User: Which surface of Toxin HicA, from Eubacteriales, does this nanobody cover?
Target: MSTFIKFLLRLCRGPISNDISFDDMSRFLKSIGCSMRKKSGGSHRHFKHPDYEKTITLMENTAIRRYQINDVRELLEHLDMCPEEEE
Starting nanobody: QVQLQESGGGLVQAGGSLRLSCAASGNIPFIYLMGWYRQAPGKEREFVAGIKFSGRTDYADSVKGRFTISRDNAKNTVYLQMNSLKPEDTAVYYCAVRALLSSNLGKLTDYWGQGTQVTVSS

The predicted pose of the binder on its target:
């Protein structure tokens, strides 16, 4: 099982983790096709996927919060990347 | 550097069954979609069946109820079980995958097999 699939499955299901770093999440979001933008100043980073209408906002240099993981999970479900259906 | 190895084609009488297999090899972090297309002589290539990493499937109307697609994520292999075969199913069947590669992260790329002949005689 690839590192990509292991990380994907952690995001799709299981308990909300508080040890996911900004760098790890940023790398994952870029690997699935998100582009990152930053506004002038501050630590906010905005991720957009071309097939998804909502923007995912993360904070550089901070641990990823529960609501941010839920936002990413919603993106993954929209992209039909999570095996949340039985079988 | 994705390679697709198809197998299971051949000659079968109408009403018979065949099982196609396609194994994807290479350093492939993620295969989003695996599927089958077919092309009969003088016709355009057409979609037959597809299966996503999530397990969701889709079928062309002409094969629903007769064909079943499945995938083994541990082997990066997709299968097409073809039952109740008809002469109209005669075609070259192509395996296709949509995947991410380590060398091209952020971009899903399509890869195609060389095709395997299925011939259904009456």
């Amino acid at each position: 099982m690839s590192t990509f699939i292991k990380f994907l499955l952690r995001l799709c299901r299981g308990p909300i983790s508080n040890d996911i770093s900004f760098d790890d999440m940023s790398r994952f979001l870029k690997s699935i096709g998100c582009s990152m933008r930053k506004k002038s100043g501050g630590s906010h980073r905005h991720f957009k996927h071309p097939d998804y209408e909502k923007t995912i906002t993360l904070m550089e240099n901070t641990a990823i919060r529960r609501y941010q993981i839920n936002d990413v999970r919603e993106l993954l479900e929209h992209l039909d990347m999570c095996p949340e259906e039985e079988e | 550097q994705v390679q697709l190895q198809e197998s299971g084609g051949g000659l079968v009488q109408a009403g018979g069954s065949l099982r196609l297999s396609c194994a994807a090899s290479g350093n492939i972090p993620f295969i989003y979609l695996m599927g089958w297309y077919r092309q009969a002589p003088g016709k355009e290539r057409e979609f037959v069946a597809g299966i996503k990493f999530s397990g969701r499937t889709d079928y062309a109307d002409s094969v629903k109820g007769r064909f079943t697609i499945s995938r083994d994520n541990a082997k990066n292999t997709v299968y097409l079980q073809m039952n109740s075969l008809k002469p109209e199913d005669t075609a070259v069947y192509y395996c296709a995958v949509r995947a991410l590669l380590s060398s091209n992260l952020g971009k899903l790329t399509d890869y195609w097999g060389q095709g395997t002949q299925v011939t259904v005689s009456s």

Advisor: It covers hydrophobic side chains on the target's N-terminal helix, the end of a second helix, and an acidic stretch near the C-terminus. Every structure and binding effect described here comes from calculation, not experiment. Numbering is sequential along each chain, not an antibody scheme.

In the binder's CDR1, F30 rests against target F4, L8 and M81, while Y32 hydrogen-bonds to the target's L79 backbone. In CDR2, F53 meets target I5, L8 and P83, and K52, S54 and R56 surround target D80. CDR3 reaches target F4 and S31. This design is the running best to begin with.

User: Say what F30->R + F53->I does to the interaction with the target.

Advisor: It is predicted to loosen it greatly. Both binder phenylalanines lie on the hydrophobic patch around target L8, and the variant has no reliable pose. A charge and a smaller side chain plausibly suit that patch poorly, though their effects can't be separated.

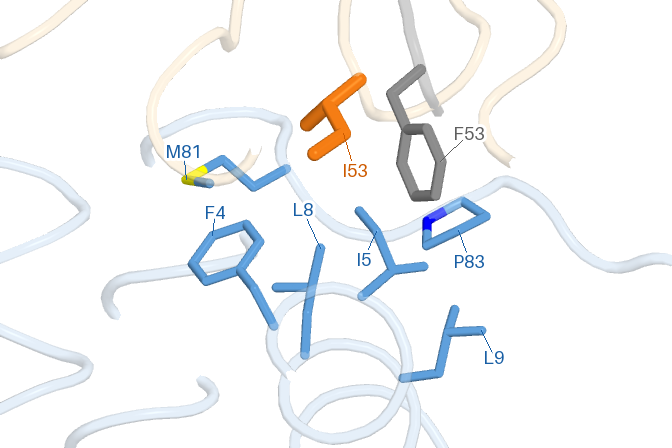
Binder F53->I near target I5, L8 and P83, with the old side chain gray, the new one orange and target residues blue. The close-ups each come from a single predicted structure, whose polar contacts are dashed; a bond that most other predictions lack is treated as absent in the text.

User: Does F30->G + F53->V leave binding unchanged?

Advisor: No, predicted binding drops sharply, and the binder again can't be placed with confidence. Glycine has no side chain and valine is short, so much of the surface covering target F4, I5 and L8 is probably gone.

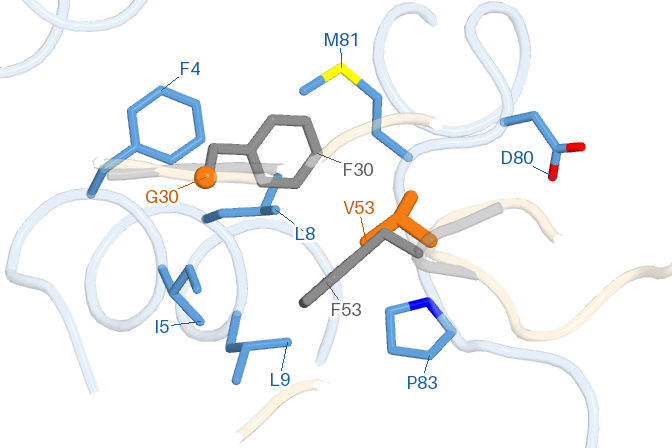
Binder F30->G + F53->V, overlaid on the earlier pose, near target F4, L8 and P83.

User: Does P29->L + G106->E make this a better binder?

Advisor: No, a worse one in the predictions. Binder L29 keeps proline's backbone hydrogen bond to target S2. In CDR3, however, E106 only grazes target S31, where glycine made a backbone-to-backbone hydrogen bond, and binder L100 replaces L105 against that serine. The lost bond may contribute.

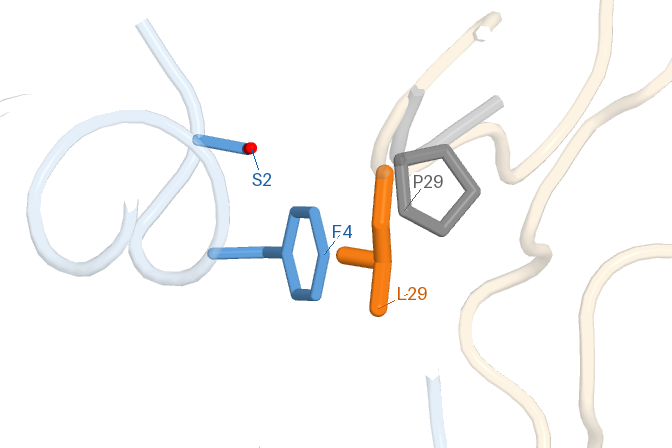
Binder P29->L beside target S2 and F4.

User: Is the Y32->Q + L108->W variant a poorer binder than the running best?

Advisor: No, it is predicted to be better, and becomes the running best. Binder Q32 keeps the hydrogen bond to the target's L79 backbone but gives up tyrosine's packing on target M81. In CDR3, W108 brushes target I32, where leucine had no lasting contact. Binder S54 loses a hydrogen bond to target D80, and L105 leaves target S31, so the contacts don't readily explain the gain.

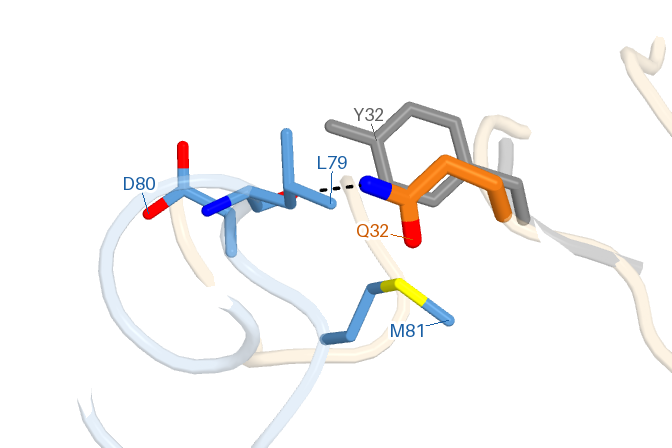
Binder Y32->Q beside target L79, D80 and M81.

User: With F30->L + S54->H, would you call the result stronger or weaker?

Advisor: Much weaker, as modelled, with no dependable pose. Leucine is hydrophobic but lacks the broad ring that binder F30 spreads over target F4, I5, L8 and M81. Histidine may also crowd the spot where binder S54 bonds to the target's D80 backbone.

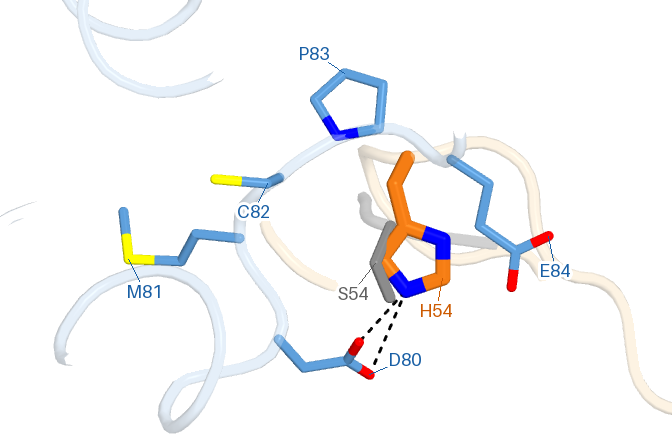
Binder S54->H beside target D80 through E84.

User: What does F30->Y + G106->D do to the interaction?

Advisor: It loosens it severely in the prediction, leaving the pose uncertain. Tyrosine brings a hydroxyl to binder F30's hydrophobic site, and aspartate adds a charge where binder G106 now only skims target K30 and S31. Either could be responsible.

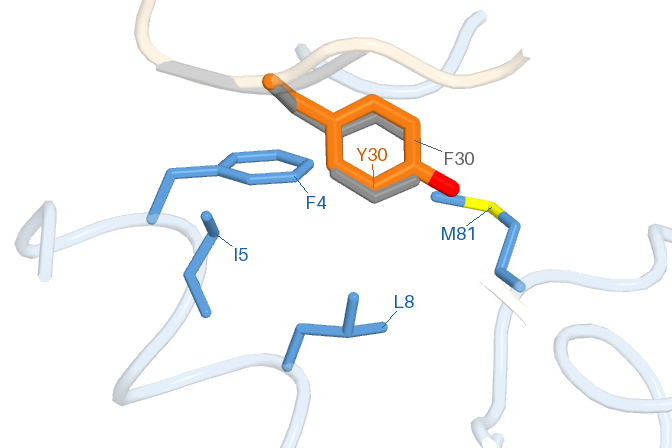
Binder F30->Y among target F4, I5, L8 and M81.

User: Does S54->N + G106->T leave binding as it is?

Advisor: No, computed binding goes down. Binder N54 still packs against and hydrogen-bonds to target D80, though a bond to that residue's backbone gives way to one with its side chain. Binder T106 skims target K30 and S31 as glycine does. Such similar contacts leave the decline unexplained.

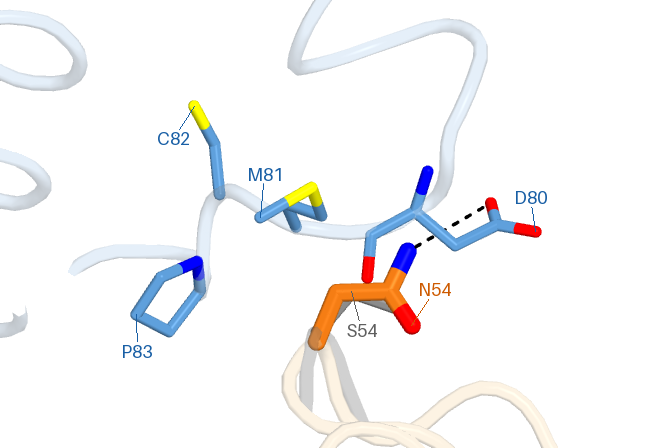
Binder S54->N near target D80 and M81.

User: Does F53->Y + K107->S improve the binder?

Advisor: Yes, it is predicted to, and both replacements carry forward. Binder Y53 keeps an aromatic ring against target L8 and P83 while losing target I5. Neither lysine nor serine at binder position 107 touches the target consistently. The site evidently accommodates tyrosine, but the contacts don't reveal the source of the gain.

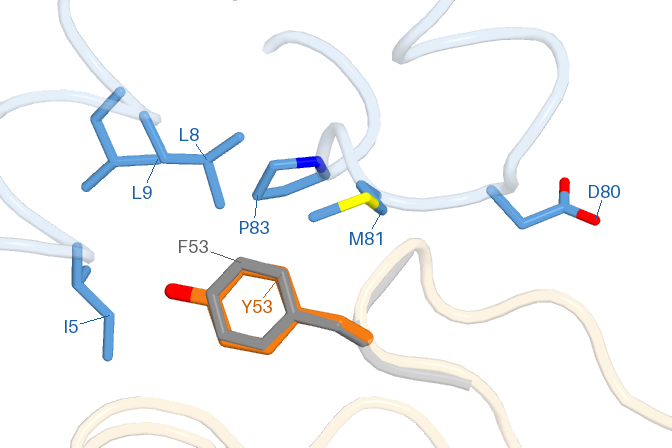
Binder F53->Y near target I5, L8 and P83.

User: Is F30->E + S54->R poorer than the running best?

Advisor: Yes, far poorer by prediction, and no trustworthy pose emerges. Glutamate puts a charge where binder F30 meets hydrophobic side chains. Arginine could in principle pair with target D80, but may not fit where binder S54 approaches the backbone so closely.

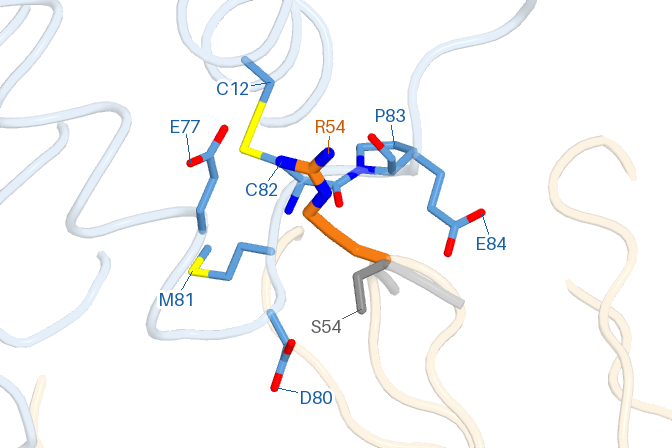
Binder S54->R, overlaid on the earlier pose, near target D80 and E84.

User: Would Q32->R + L100->G give a stronger or weaker binder?

Advisor: A much weaker one, the predictions say. Binder R32 loses the hydrogen bond to the target's L79 backbone and only grazes target D51 and L79. Binder G100 gives up leucine's packing on target F4. Binder L105 moves onto F4, and Y53 and S54 gain contacts, but these apparently don't compensate.

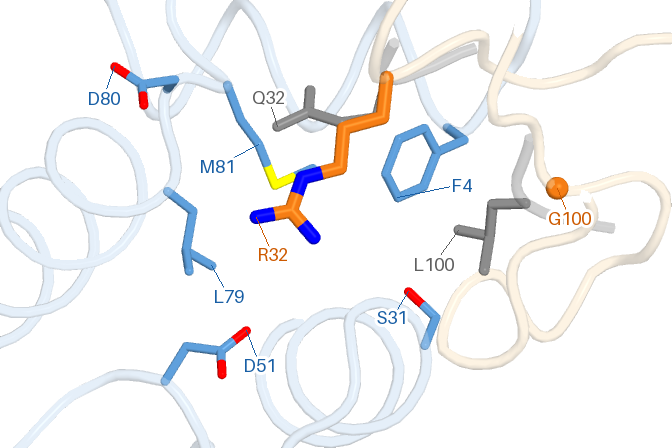
Binder Q32->R + L100->G near target F4, D51 and L79.

User: Say what F30->L + Q32->M does to the interaction.

Advisor: It is expected to loosen it greatly, and the pose is unresolved. Binder position 30 loses its ring, while methionine lacks the amide with which binder Q32 can bond to the target's L79 backbone. Hydrophobic character alone seems insufficient for this pair.

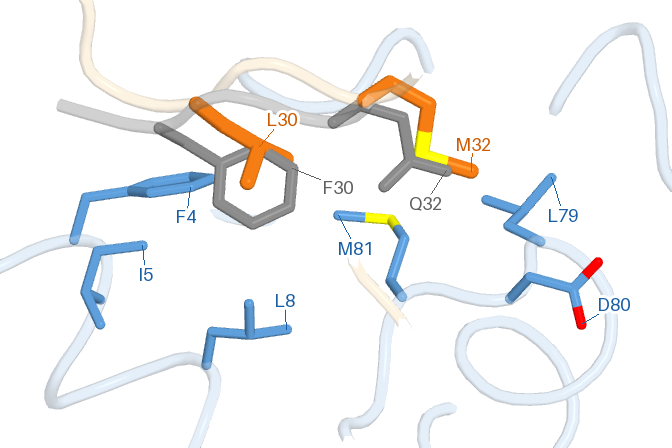
Binder F30->L + Q32->M near target F4, L8, L79 and M81.

User: Does P29->I + K52->Y leave binding unchanged?

Advisor: No, predicted binding goes up, making this the running best. Binder I29 trades a backbone hydrogen bond to target S2 for hydrophobic packing on target F4. Binder Y52 lies against target D80 without lysine's salt bridge, while R56 keeps its own. Binder Y53 shifts from target L8 to M81, S54 bonds to D80's side chain, and L100 meets target I32. Better packing may outweigh the lost charge pair, but neither replacement can take sole credit.

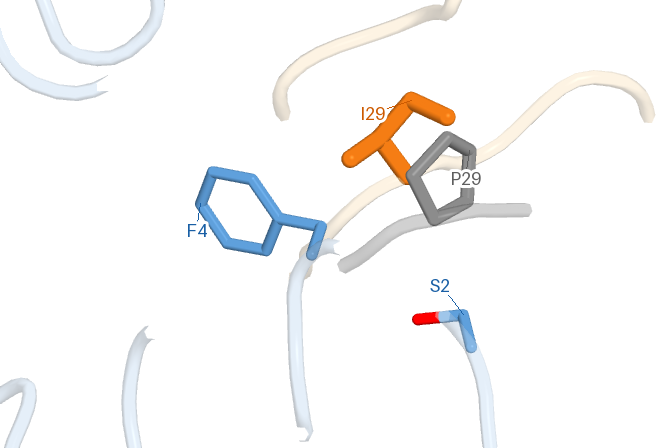
Binder P29->I beside target S2 and F4.

User: Does Q32->L + L100->H make a better binder?

Advisor: No, a far worse one as computed. Binder L32 has no polar side chain to bond to the target's L79 backbone. Binder H100 gains a hydrogen bond to the target's S31 backbone but leaves target I32. Binder W108, which by now packs on I32 and bonds to its backbone, loses both contacts. The new bond seems a poor exchange.

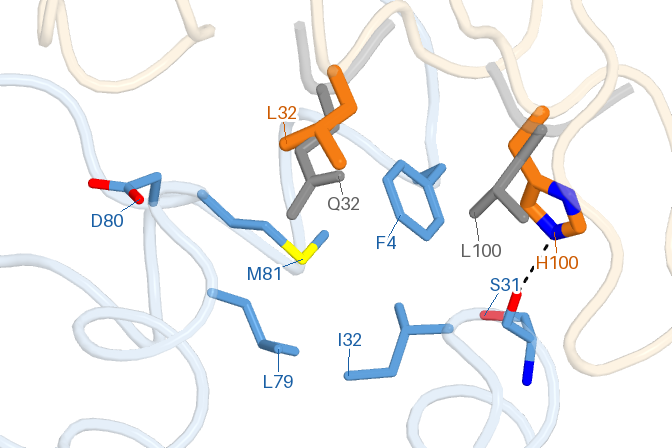
Binder Q32->L + L100->H near target S31, I32 and L79.

User: Is the Y52->L + R56->H variant poorer than the running best?

Advisor: Yes, it is predicted to be much poorer. Binder L52 still packs on target D80. Binder H56 hydrogen-bonds to target D80 and E84, but arginine's salt bridge disappears, as does a bond from binder S54 to D80. Histidine is usually neutral, so this acidic site probably misses a positive partner.

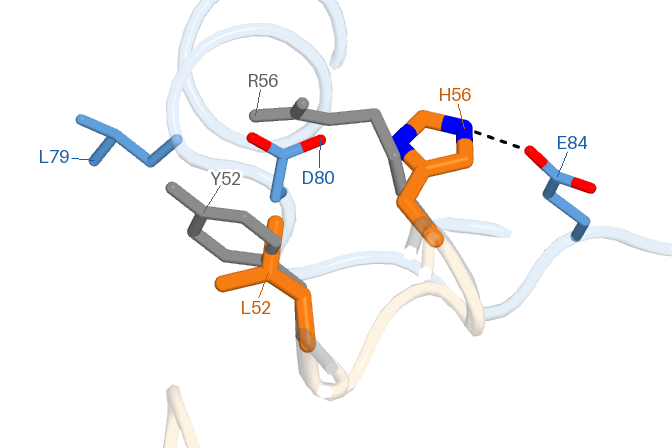
Binder Y52->L + R56->H near target D80 and E84.

User: Would you call R56->K + W108->M stronger or weaker?

Advisor: Weaker, as modelled. Binder K56 preserves the salt bridge with target D80. Binder M108 packs on target I32 and M81 as tryptophan does, but loses the hydrogen bond to the I32 backbone, for which tryptophan offers a ring NH. Binder L100 and L105 also lose their packing, suggesting a less well seated CDR3.

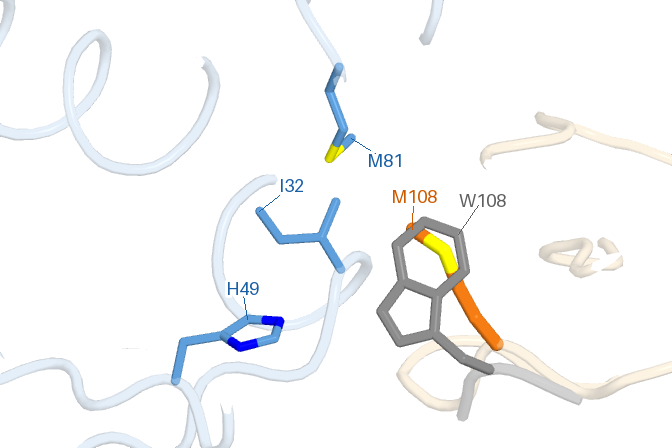
Binder W108->M near target I32, H49 and M81.

User: What does S54->F + L105->I do to the interaction?

Advisor: It loosens it substantially in the prediction. Binder F54 packs on target L8, L9 and M81 through P83, but serine's hydrogen bonds to target D80 and E84 vanish. Binder Y53 leaves target M81 and P83, and R56 shifts toward target E84. Binder I105 meets target S31 as leucine does. The bulky ring seems to displace CDR2.

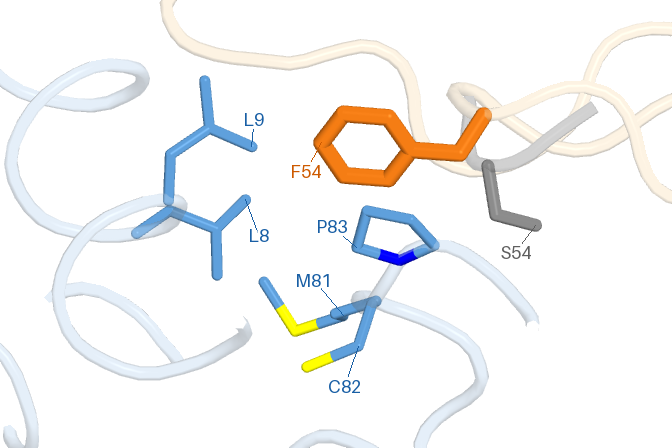
Binder S54->F near target L8, L9 and P83, with the old binder overlaid on the new pose.

User: Does F30->W + S54->G leave binding unchanged?

Advisor: No, predicted binding falls steeply, with no convincing pose. Tryptophan may be too large for binder F30's site, while glycine removes the hydroxyl that binder S54 offers target D80 and makes the loop more flexible.

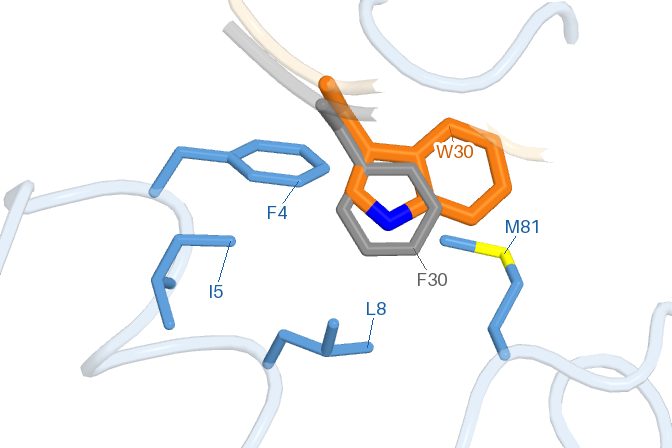
Binder F30->W among target F4, I5, L8 and M81.

User: Does Y52->Q + L105->F make this a better binder?

Advisor: No, a much worse one by prediction. Binder Q52 still lies against target D80, and F105 adds target K30 to leucine's contact with S31. However, binder F30 loses target I5, and L100 loses target I32. That lost hydrophobic packing may matter, though the contacts hardly explain so large a drop.

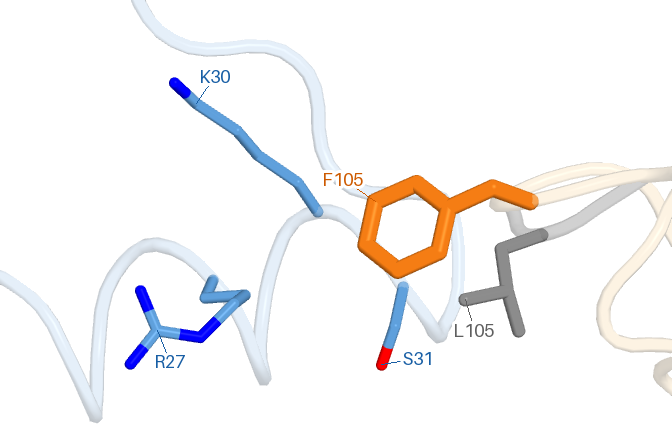
Binder L105->F near target R27, K30 and S31.

User: Is F30->Y + Y53->S poorer than the running best?

Advisor: Yes, far poorer as computed. Binder Y30 keeps phenylalanine's contacts and adds a hydrogen bond to the target's M81 backbone. Binder S53 only brushes target M81 and P83, where tyrosine packs firmly. Losing that ring is a plausible cause, though the hydroxyl at position 30 could also cost something.

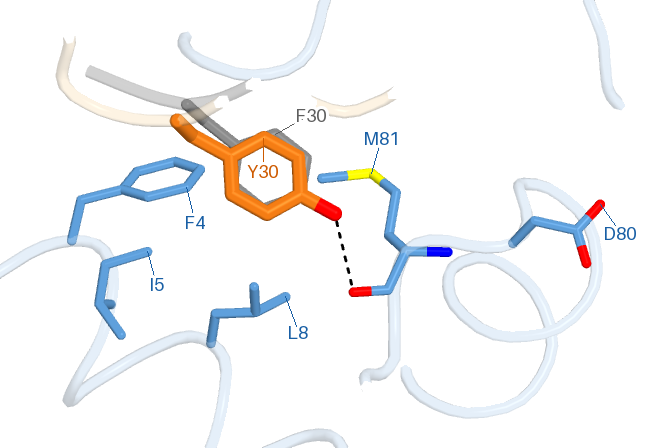
Binder F30->Y near target F4, L8 and M81.

User: Which design is best overall, and what does this target want?

Advisor: The best carries P29->I + Y32->Q + K52->Y + F53->Y + K107->S + L108->W. It is predicted to bind far better than the start, with a confidently modelled interface.
Its sequence: QVQLQESGGGLVQAGGSLRLSCAASGNIIFIQLMGWYRQAPGKEREFVAGIYYSGRTDYADSVKGRFTISRDNAKNTVYLQMNSLKPEDTAVYYCAVRALLSSNLGSWTDYWGQGTQVTVSS

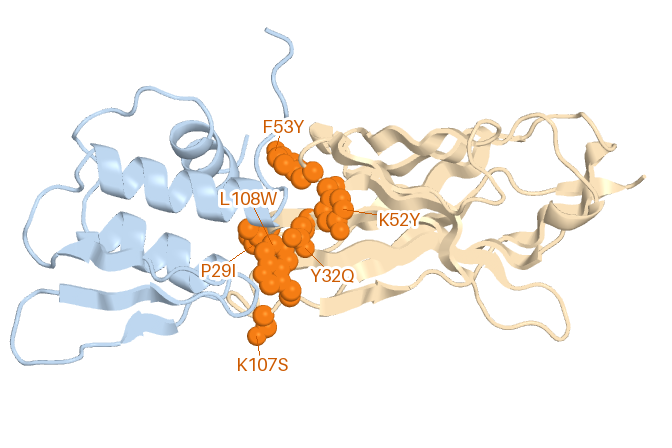
The final complex, with the target pale blue, the binder pale orange and side chains that differ from the start as orange spheres.

Replacements always come in pairs, so lessons about single positions are inferences. The predictions favor phenylalanine at binder position 30, over target F4, I5, L8 and M81; every variant replacing it fares far worse. Beside it, they favor isoleucine at 29 against target F4, an aromatic ring at 53 against target P83, and glutamine at 32 to bond to the target's L79 backbone.

Around target D80, they favor tyrosine at binder position 52, a small hydrogen-bonding serine at 54 and a positive charge at 56, with arginine in the best design. At target S31 and I32, they favor binder leucines at 100 and 105, glycine at 106, and tryptophan at 108, which both packs and hydrogen-bonds.

They weigh against charge on the hydrophobic patch, shrinking binder position 53, bulk at 54, and giving up the hydrogen bond at 32 or the positive charge at 56.